Mutating a helical minibinder against a bacterial glyoxalase superfamily protein

The target, from the glyoxalase/bleomycin resistance protein/dioxygenase superfamily: MKFDVVRFFKTLNNCMTNIQNRPVFDGGVNVAVKIPLDRYDKTIQFYRDILGFKLTPYFHEFTGQSHYCRFGTLTLWLDRVDYFSQTDIWFELNTDNIVQARNYLSENGVNFRPELEKLPEDLKADWISDPAGVVMILKEDERLKKTE

The 65-residue starting binder: MSEEEELELRDEMLDEFLAAWERRRARERADSGSSESEEEDRRRLQYAWFLFRVLFSDLIRELNQ

In silico complex, binder last:
């Protein structure tokens, strides 16, 4: 097999172009911790009483009991759930362009999770998981868009 | 916007969001002709609830500009 210098430089240029064309991704400010019933009260005691955080309780008939607080630059939600035996943590992930992000992530084999909850077709958001199984809501964020 | 105004707006919008979510879920159950468990509906609602909080957070940032 003969080494093709032209093909090599074309491949290299394509790799660098792909890096430049990647959509913007940035973490959002919201994190939800889904906490099983048997651990919830002790977990609230940890944040409120041991760490001294100001927790704001929130209850809704349909969503159940929650507490939230400032956690550095994050809003941390501590949600009481009755369908998990293990704690789960969900992140917000922002992008400058949902269409480009969908294509880019699909091309890279990212696990889209529409089965978690179906989203309206015109909503600029998707459920995804990272390879470790961490659930994220991917959404378009106008603040990340470039000024052109 | 004050914190009190923000919380009041959030509660109003959440009520509307959940009502719309429940109507959509009821239609989906009727169209499928099958009943999903209450546990499955509670699980799905948790995802919708997180989505709402994320979207509301964006709205508040826009209104404060």
């Amino acid at each position: 097999m003969k080494f093709d210098v032209v093909r090599f430089f074309k491949t290299l240029n394509n790799c660098m172009t792909n890096i430049q064309n990647r959509p913007v991704f940035d973490g959002g400010v919201n994190v939800a911790v889904k906490i099983p019933l048997d651990r919830y009260d002790k977990t609230i005691q940890f944040y409120r009483d041991i760490l001294g955080f100001k927790l704001t309780p929130y209850f809704h008939e349909f969503t159940g009991q929650s507490h939230y607080c400032r956690f550095g630059t994050l809003t941390l939600w501590l949600d009481r759930v009755d369908y998990f035996s293990q704690t789960d943590i969900w992140f917000e992930l922002n992008t400058d362009n949902i269409v480009q992000a969908r294509n880019y992530l699909s091309e890279n084999g990212v696990n889209f999770r529409p089965e978690l909850e179906k989203l309206p077709e015109d909503l600029k958001a998707d459920w995804i998981s990272d390879p470790a199984g961490v659930v994220m809501i991917l959404k378009e964020d106008e603040r990340l868009k470039k000024t052109e | 916007m004050s914190e009190e105004e923000e919380l009041e707006l959030r509660d109003e919008m959440l009520d509307e969001f959940l009502a719309a979510w429940e109507r959509r879920r009821a239609r989906e159950r009727a169209d499928s002709g099958s009943s999903e468990s209450e546990e499955e509906d509670r699980r799905r609602l948790q995802y919708a609830w997180f989505l709402f909080r994320v979207l509301f957070s964006d709205l508040i940032r826009e209104l404060n500009q």

The site was mostly β-strands and their neighboring loops. Binder helix 1 lay along target Tyr58, His60 and Phe62. Helix 2 crossed the target's aromatic strand residues Trp77, Trp90 and Trp127, with charges such as Asp79, Glu117 and Lys139 around them.

Every structure and change in binding described here was predicted, and none was measured. All mutations were in the binder, and each variant was compared with its parent, the best design up to that point.

Variant 1 changed arginine 10 to valine and aspartate 58 to asparagine. Arg10 had lain against target Tyr58 and Tyr68, hydrogen bonding to the latter, and Asp58 had paired with target Lys139. The variant showed greatly reduced predicted binding. It could not be placed reliably, but valine presumably lacked the reach and asparagine the charge.

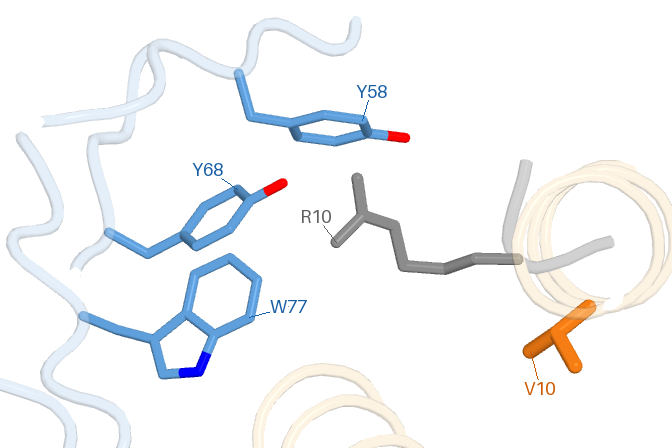
Arginine 10 to valine laid onto the parent's pose near target Tyr58, Tyr68 and Trp77, with the old side chain gray, the new one orange and target residues blue. Dashes in these pictures mark polar contacts in a single prediction; the description keeps to bonds found in a majority of the models.

Variant 2 changed leucine 45 to phenylalanine, glutamine 46 to leucine, valine 54 to isoleucine and glutamine 65 to tyrosine. Leu45 had touched target Phe62 and Thr63, Gln46 had hydrogen bonded to target Lys34 and the Thr63 backbone, and Val54 had met target Asn30, Glu92 and Lys139. Gln65 had no steady partner. This binder was expected to bind far less avidly than the parent. No dependable complex emerged, and one suspect was leucine's inability to make Gln46's hydrogen bonds.

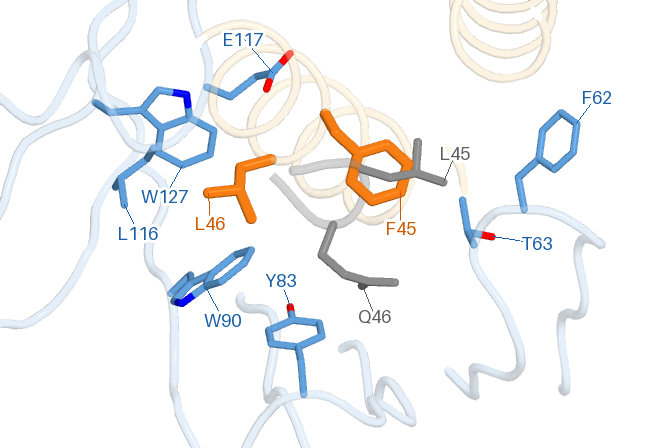
Glutamine 46 to leucine and leucine 45 to phenylalanine on the parent's pose, with target Phe62, Thr63 and Trp90.

Variant 3 changed tyrosine 47 to glutamine and aspartate 58 to leucine. Tyr47 had rested against target Trp90, Leu116, Glu117 and Trp127, while Asp58 had paired with target Lys139. The prediction was that the pair made binding much worse. Its placement was uncertain. Glutamine may have covered the tryptophans poorly, and leucine could not form a salt bridge.

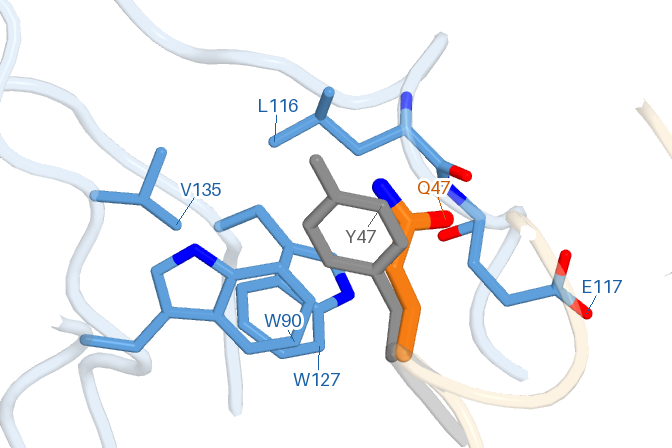
Tyrosine 47 to glutamine on the parent's pose, with target Trp90, Leu116, Glu117 and Trp127.

Variant 4 changed alanine 19 to arginine, tryptophan 49 to tyrosine, arginine 53 to glutamine and valine 54 to isoleucine. Ala19 had no lasting contact, and Trp49 had sat against target Tyr58, Thr63 and Trp77. Arg53 had paired with target Asp79, beside Val54's contacts with target Asn30, Glu92 and Lys139. Honestly, the modelled mutant looked like a big step backward. It had no trustworthy pose, though a smaller ring at 49 might have left a gap.

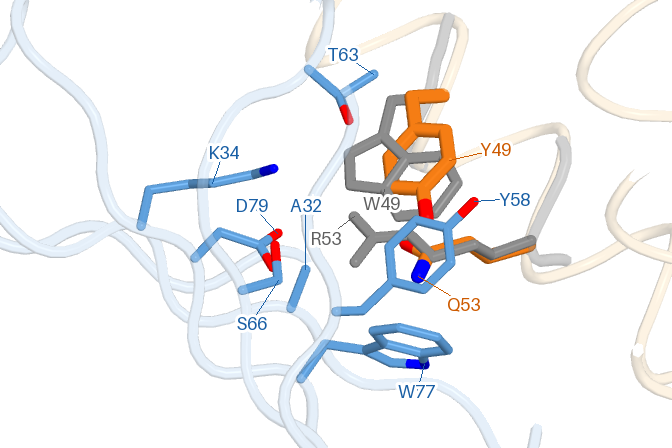
Tryptophan 49 to tyrosine and arginine 53 to glutamine on the parent's pose, with target Tyr58, Trp77 and Asp79.

Variant 5 changed leucine 18 to threonine, tryptophan 49 to arginine, valine 54 to histidine and aspartate 58 to glutamine. Leu18 had covered target His60, Phe62 and Thr63, Trp49 had met target Tyr58 and Trp77, and Val54 and Asp58 had both reached target Lys139. After these mutations, the binder showed a large loss in predicted affinity. The complex was unresolved, plausibly because three hydrophobic side chains became polar at once.

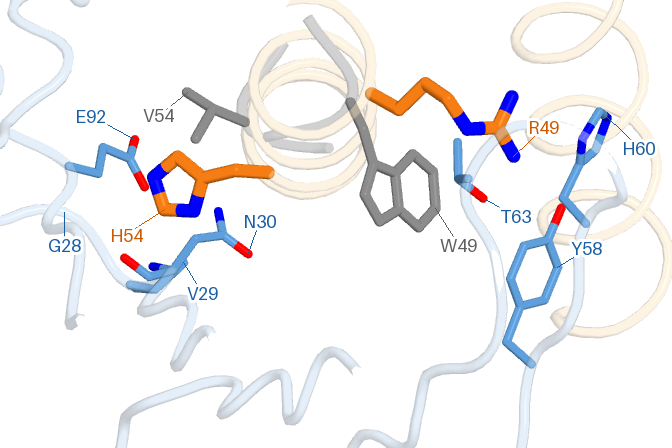
Tryptophan 49 to arginine and valine 54 to histidine on the parent's pose, with target Asn30, Tyr58 and Glu92.

Variant 6 changed tyrosine 47 to arginine and leucine 51 to isoleucine. Tyr47 had contacted target Trp90, Leu116, Glu117 and Trp127, and Leu51 had touched target Leu123 and Ile137. Our calculations indicated that the pair favored complex formation, and this became the parent. Arg47 kept the tyrosine's partners and added a hydrogen bond to the target's Leu116 backbone. Ile51 shifted to target Glu117, Leu119, Pro120 and Trp127, while Val54 lost target Asn30. A long cation plausibly suited a spot lined with tryptophans and a glutamate, but the credit could not be divided.

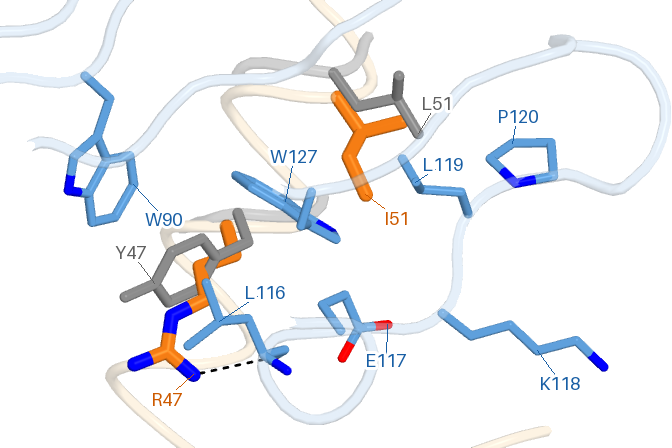
Tyrosine 47 to arginine and leucine 51 to isoleucine, with target Trp90, Leu116, Glu117, Pro120 and Trp127.

Variant 7 changed leucine 14 to tyrosine, arginine 42 to tyrosine, leucine 45 to isoleucine and valine 54 to histidine. Leu14 had nestled against target Tyr58 and His60, and Arg42 had paired with target Asp82. Leu45 had grazed target Phe62 and Thr63, and Val54 had touched target Glu92 and Lys139. The variant showed sharply reduced computed binding. It found no settled position, perhaps because rings crowded positions 14 and 54.

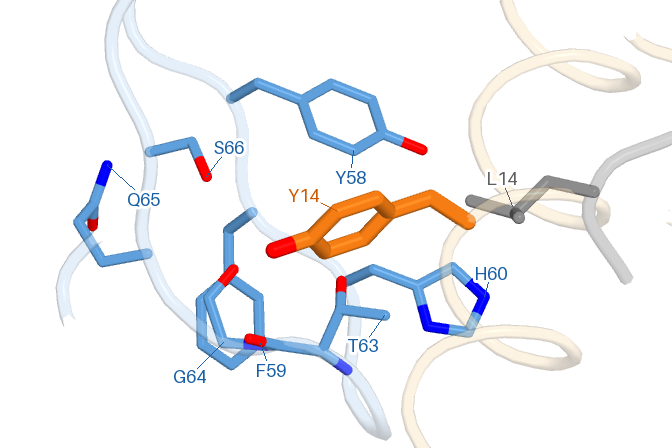
Leucine 14 to tyrosine on the parent's pose, with target Tyr58, His60 and Thr63.

Variant 8 changed leucine 7 to isoleucine, leucine 14 to valine, phenylalanine 50 to tryptophan and serine 57 to isoleucine. Leu7 had no steady partner, and Leu14 had met target Tyr58 and His60. Phe50 had sat among target Asn30, Ala32, Trp90, Phe91, Trp127 and Ile137, and Ser57 had hydrogen bonded to that Asn30. This binder was predicted to bind much less avidly. Without a credible pose, my guess was that tryptophan overfilled the Phe50 pocket.

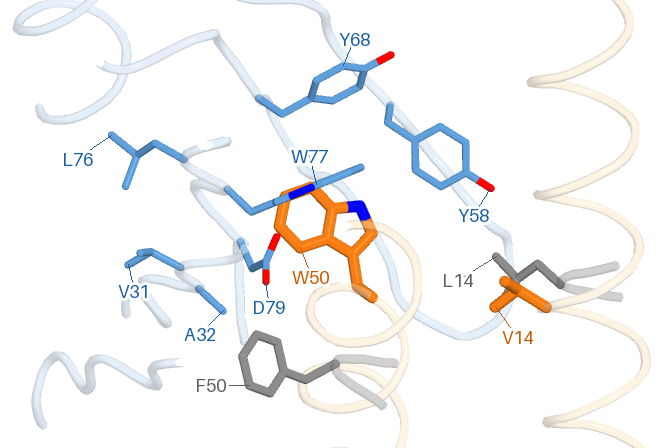
Phenylalanine 50 to tryptophan and leucine 14 to valine on the parent's pose, with target Ala32, Tyr58 and Trp77.

Variant 9 changed glutamate 39 to lysine and leucine 55 to lysine. Glu39 had leaned on target Tyr83, and Leu55 on target Leu123. By the model's account, these made binding far worse. Neither lysine held a contact. Binder Arg42, Arg43 and Phe50 also lost target Tyr83, Phe84 and Asn30, respectively, suggesting that helix 2 had loosened.

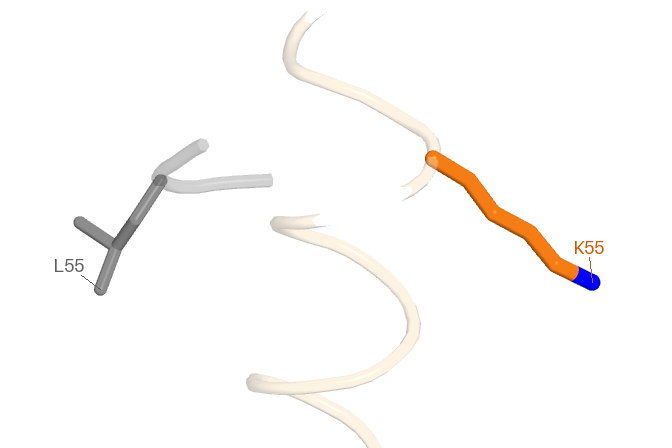
Leucine 55 to lysine, with the old binder laid onto the new pose and no target residue near enough to draw.

Variant 10 changed arginine 10 to leucine and arginine 53 to asparagine. Arg10 had touched target Tyr58, and Arg53 had lain on target Trp77 while pairing with Asp79. Frankly, the prediction looked like a major step backward. The binding mode was unclear, and both replacements may have been too short for their partners.

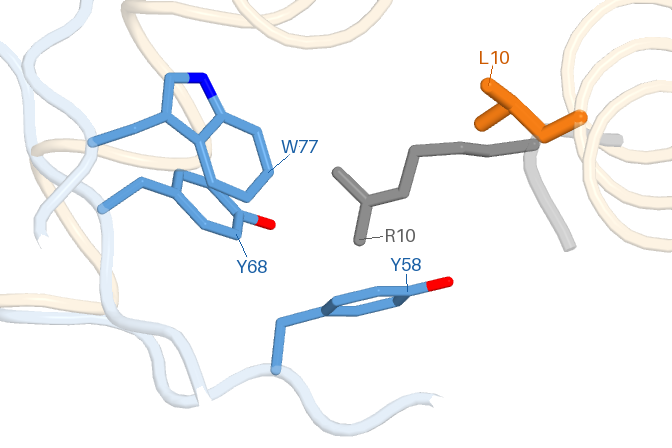
Arginine 10 to leucine on the parent's pose, with target Tyr58, Tyr68 and Trp77.

Variant 11 changed glutamate 39 to aspartate, arginine 47 to serine, isoleucine 51 to valine and arginine 61 to glutamate. Glu39 had touched target Tyr83, Arg47 and Ile51 had shared target Trp127, and Arg61 had paired with target Asp141. Afterward, predicted affinity fell far below the parent's. No convincing complex formed. Shrinking 47 and 51 probably uncovered Trp127, and Glu61 could have repelled Asp141.

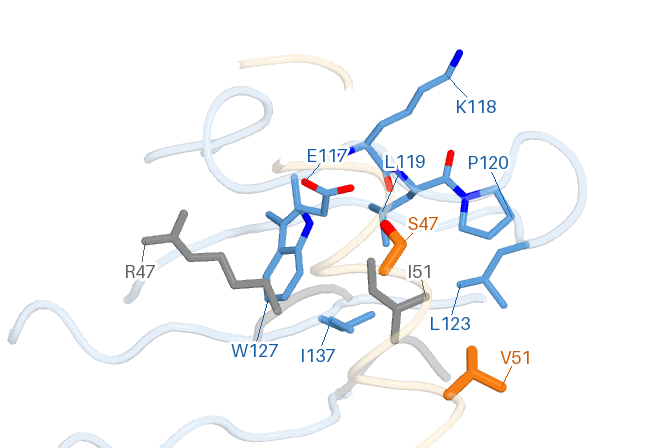
Isoleucine 51 to valine and arginine 47 to serine on the parent's pose, with target Glu117, Pro120 and Trp127.

Variant 12 changed arginine 10 to leucine, leucine 18 to methionine, arginine 24 to tyrosine and glutamine 46 to leucine. The old residues had engaged target Tyr58, Phe62, Glu117 and Lys34, respectively. Our calculations indicated that the set strongly disfavored complex formation. The pose was unreliable, but losing Arg24's salt bridge and Gln46's hydrogen bonds seemed a likely cause.

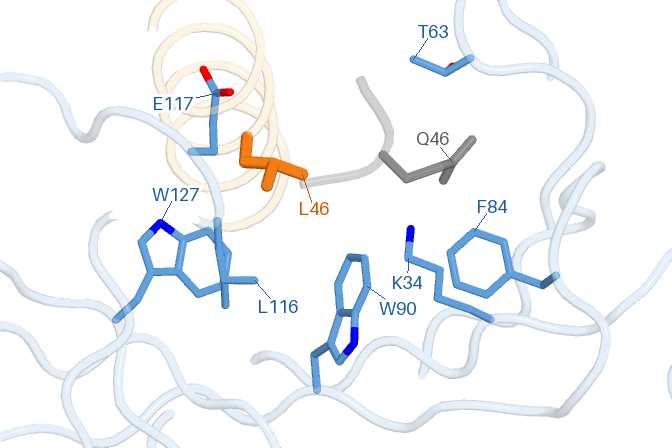
Glutamine 46 to leucine on the parent's pose, with target Lys34, Thr63 and Trp90.

Variant 13 changed arginine 53 to glutamate, leucine 55 to isoleucine, serine 57 to asparagine and aspartate 58 to threonine. Their target partners had been Asp79, Leu123, Asn30 and Lys139, in that order. The variant showed much weaker predicted binding. It could not be positioned with confidence. Glu53 would probably have faced Asp79's like charge, and Thr58 gave up a salt bridge.

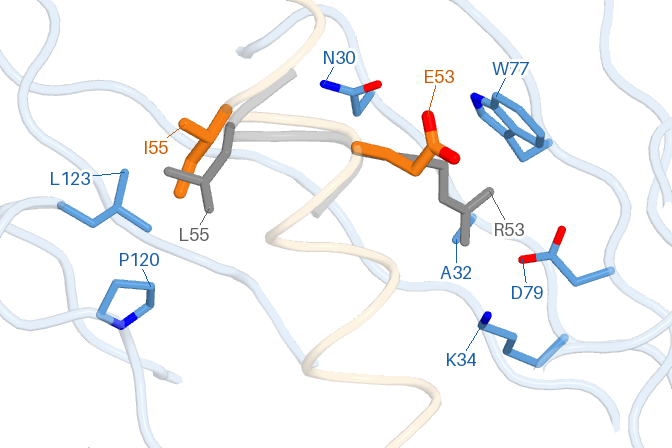
Leucine 55 to isoleucine and arginine 53 to glutamate on the parent's pose, with target Trp77, Asp79 and Leu123.

Variant 14 changed leucine 14 to tyrosine and arginine 47 to valine. Leu14 had met target Tyr58 and His60, and Arg47 had stretched past target Trp90 and Trp127 to the Leu116 backbone. This binder was expected to bind far less avidly than the parent. No firm pose resulted. Valine could not have made that hydrogen bond, and Tyr14 was again a suspect.

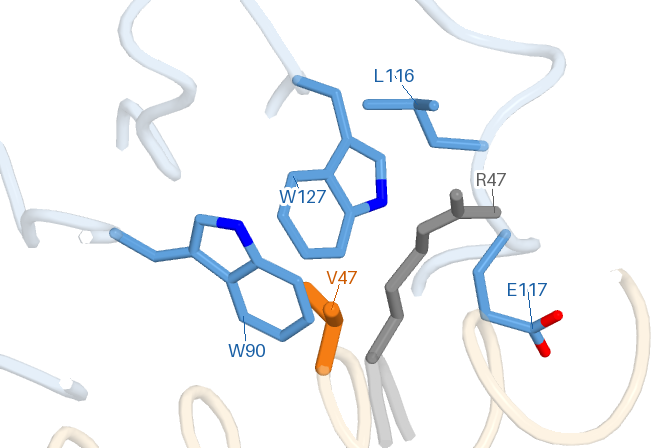
Arginine 47 to valine on the parent's pose, with target Trp90, Leu116, Glu117 and Trp127.

Variant 15 changed arginine 10 to methionine and arginine 42 to glutamate. Arg10 had rested on target Tyr58, and Arg42 had paired with target Asp82 and touched Tyr83. The computed verdict was much worse binding. The arrangement was uncertain, though an acid facing Asp82 was plausibly repelled.

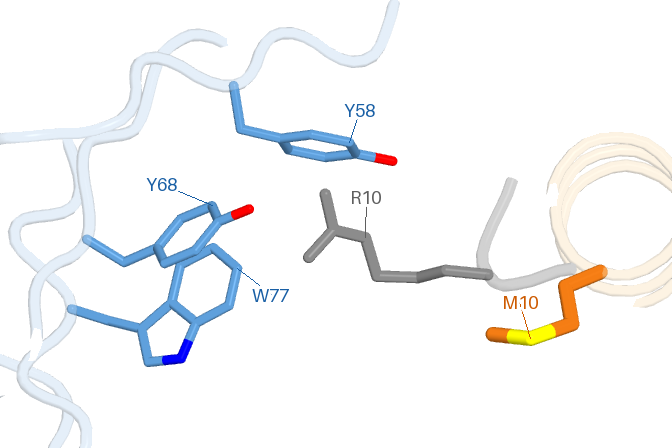
Arginine 10 to methionine on the parent's pose, with target Tyr58, Tyr68 and Trp77.

Variant 16 changed glutamate 22 to lysine, arginine 42 to glutamine, alanine 48 to serine and arginine 53 to glutamine. Glu22 had no steady partner, and Ala48 had brushed target Glu117. Arg42 and Arg53 had paired with target Asp82 and Asp79, with Arg53 also close to target Lys34's positive charge. Honestly, the modelled mutant looked like an improvement, and it became the parent. Lys22 reached target Phe62, Gln42 lay against target Tyr83 and Phe84, and Ser48 still only brushed Glu117. Gln53 kept target Trp77 and hydrogen bonded to Asp79, perhaps relieving repulsion from Lys34. Binder Gln46 also settled against Lys34, and Trp49 gained a hydrogen bond to target Ser66. Gln53 had also been in variant 4, so it was no guarantee on its own.

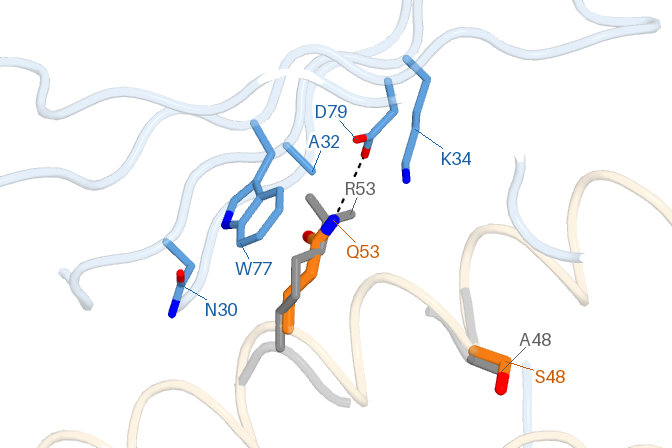
Arginine 53 to glutamine and alanine 48 to serine, with target Lys34, Trp77 and Asp79.

Variant 17 changed arginine 44 to histidine and leucine 45 to alanine. Arg44 had hydrogen bonded to the backbone of target Glu115 and Leu116 and paired with Glu117, while Leu45 had skimmed target Phe62 and Thr63. After these mutations, predicted affinity dropped steeply. His44 hydrogen bonded to Glu117, but the backbone bonds and salt bridge were gone, and Ala45 still made only light contact. Binder Leu7 and Asp11 lost target Tyr58. Gains elsewhere, including a bond from Ser48 to Glu117, apparently did not compensate.

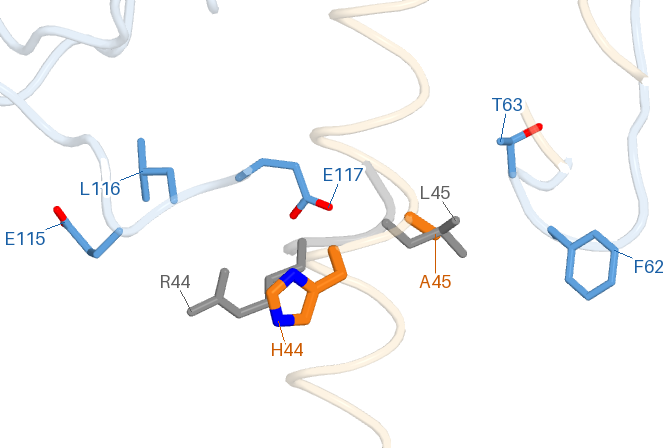
Arginine 44 to histidine and leucine 45 to alanine, with target Phe62, Thr63, Glu115, Leu116 and Glu117.

Variant 18 changed glutamate 39 to alanine, glutamine 46 to histidine, arginine 47 to phenylalanine and isoleucine 51 to alanine. Glu39 had touched target Tyr83, Gln46 and Arg47 had hydrogen bonded to target Lys34, Thr63 and Leu116, and Ile51 had covered target Leu119, Pro120 and Trp127. Our calculations indicated that these heavily disfavored complex formation. His46 touched target Val81 and Tyr83, and Phe47 kept arginine's neighbors, but neither made those hydrogen bonds. Ala39 lost contact and Ala51 made little. Lost polar anchors and hydrophobic bulk probably both mattered.

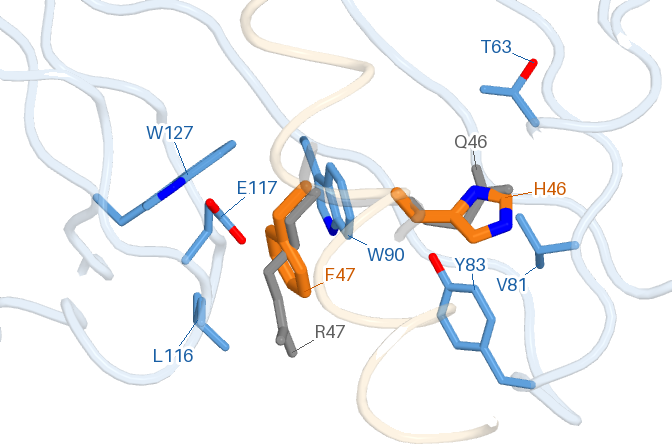
Glutamine 46 to histidine and arginine 47 to phenylalanine, with target Thr63, Trp90, Leu116 and Trp127.

Variant 19 changed arginine 10 to phenylalanine and arginine 44 to histidine. Arg10 had lain against target Tyr58 and hydrogen bonded to Tyr68, and Arg44 had gripped target Glu115, Leu116 and Glu117. The variant showed reduced predicted binding, though not drastically so. Phe10 met target Tyr58 and Trp77 but lost Tyr68. His44 hydrogen bonded to Leu116 and Glu117, without the Glu115 bond or the salt bridge. Each seemed only a partial substitute for arginine.

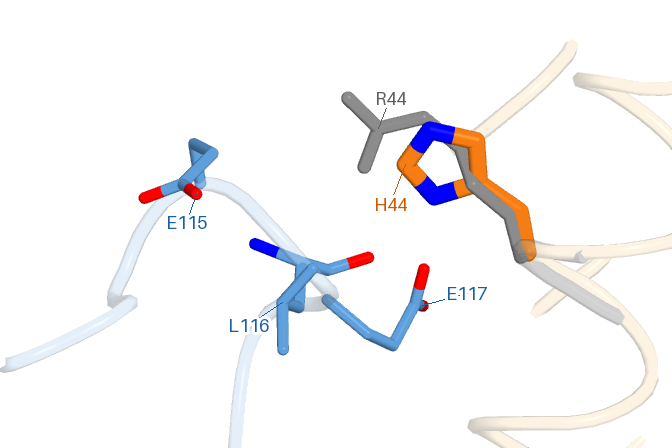
Arginine 44 to histidine, with target Glu115, Leu116 and Glu117.

The best design overall was variant 16, which also carried the mutations of variant 6: MSEEEELELRDEMLDEFLAAWKRRRARERADSGSSESEEEDQRRLQRSWFIFQVLFSDLIRELNQ

It was predicted to bind far better than the starting binder, with a confidently modelled interface.

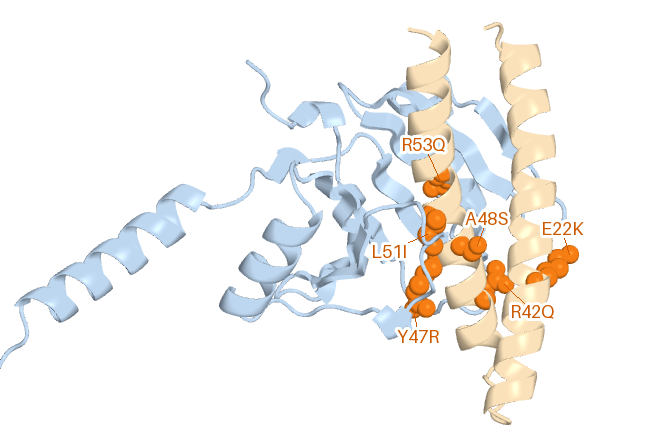
The final complex, with the target pale blue, the binder pale orange and side chains that differ from the start as orange spheres.

Mutations always came in groups, so the preferences at single positions were inferences. The predictions favored a hydrophobic center on helix 2: Trp49 against target Tyr58 and Trp77, Phe50 among target Trp90, Phe91 and Trp127, and Ile51 and Leu55 along the target's Leu119 to Leu123 loop. Around it they favored long polar side chains. These were arginines at 44 and 47 for the target's Glu115 to Glu117 stretch, Gln46 for target Lys34 and Thr63, and neutral glutamines at 42 and 53. Val54 and Asp58 stayed beside target Lys139, and helix 1 held the target's Tyr58 to Tyr68 region through Arg10, Leu14 and Leu18.

The predictions disfavored variants that put acids opposite target Asp79 or Asp82, shortened 47 or 51, enlarged 50 or 54, or removed the hydrogen-bonding and charged groups of Arg10, Arg44, Gln46 or Asp58.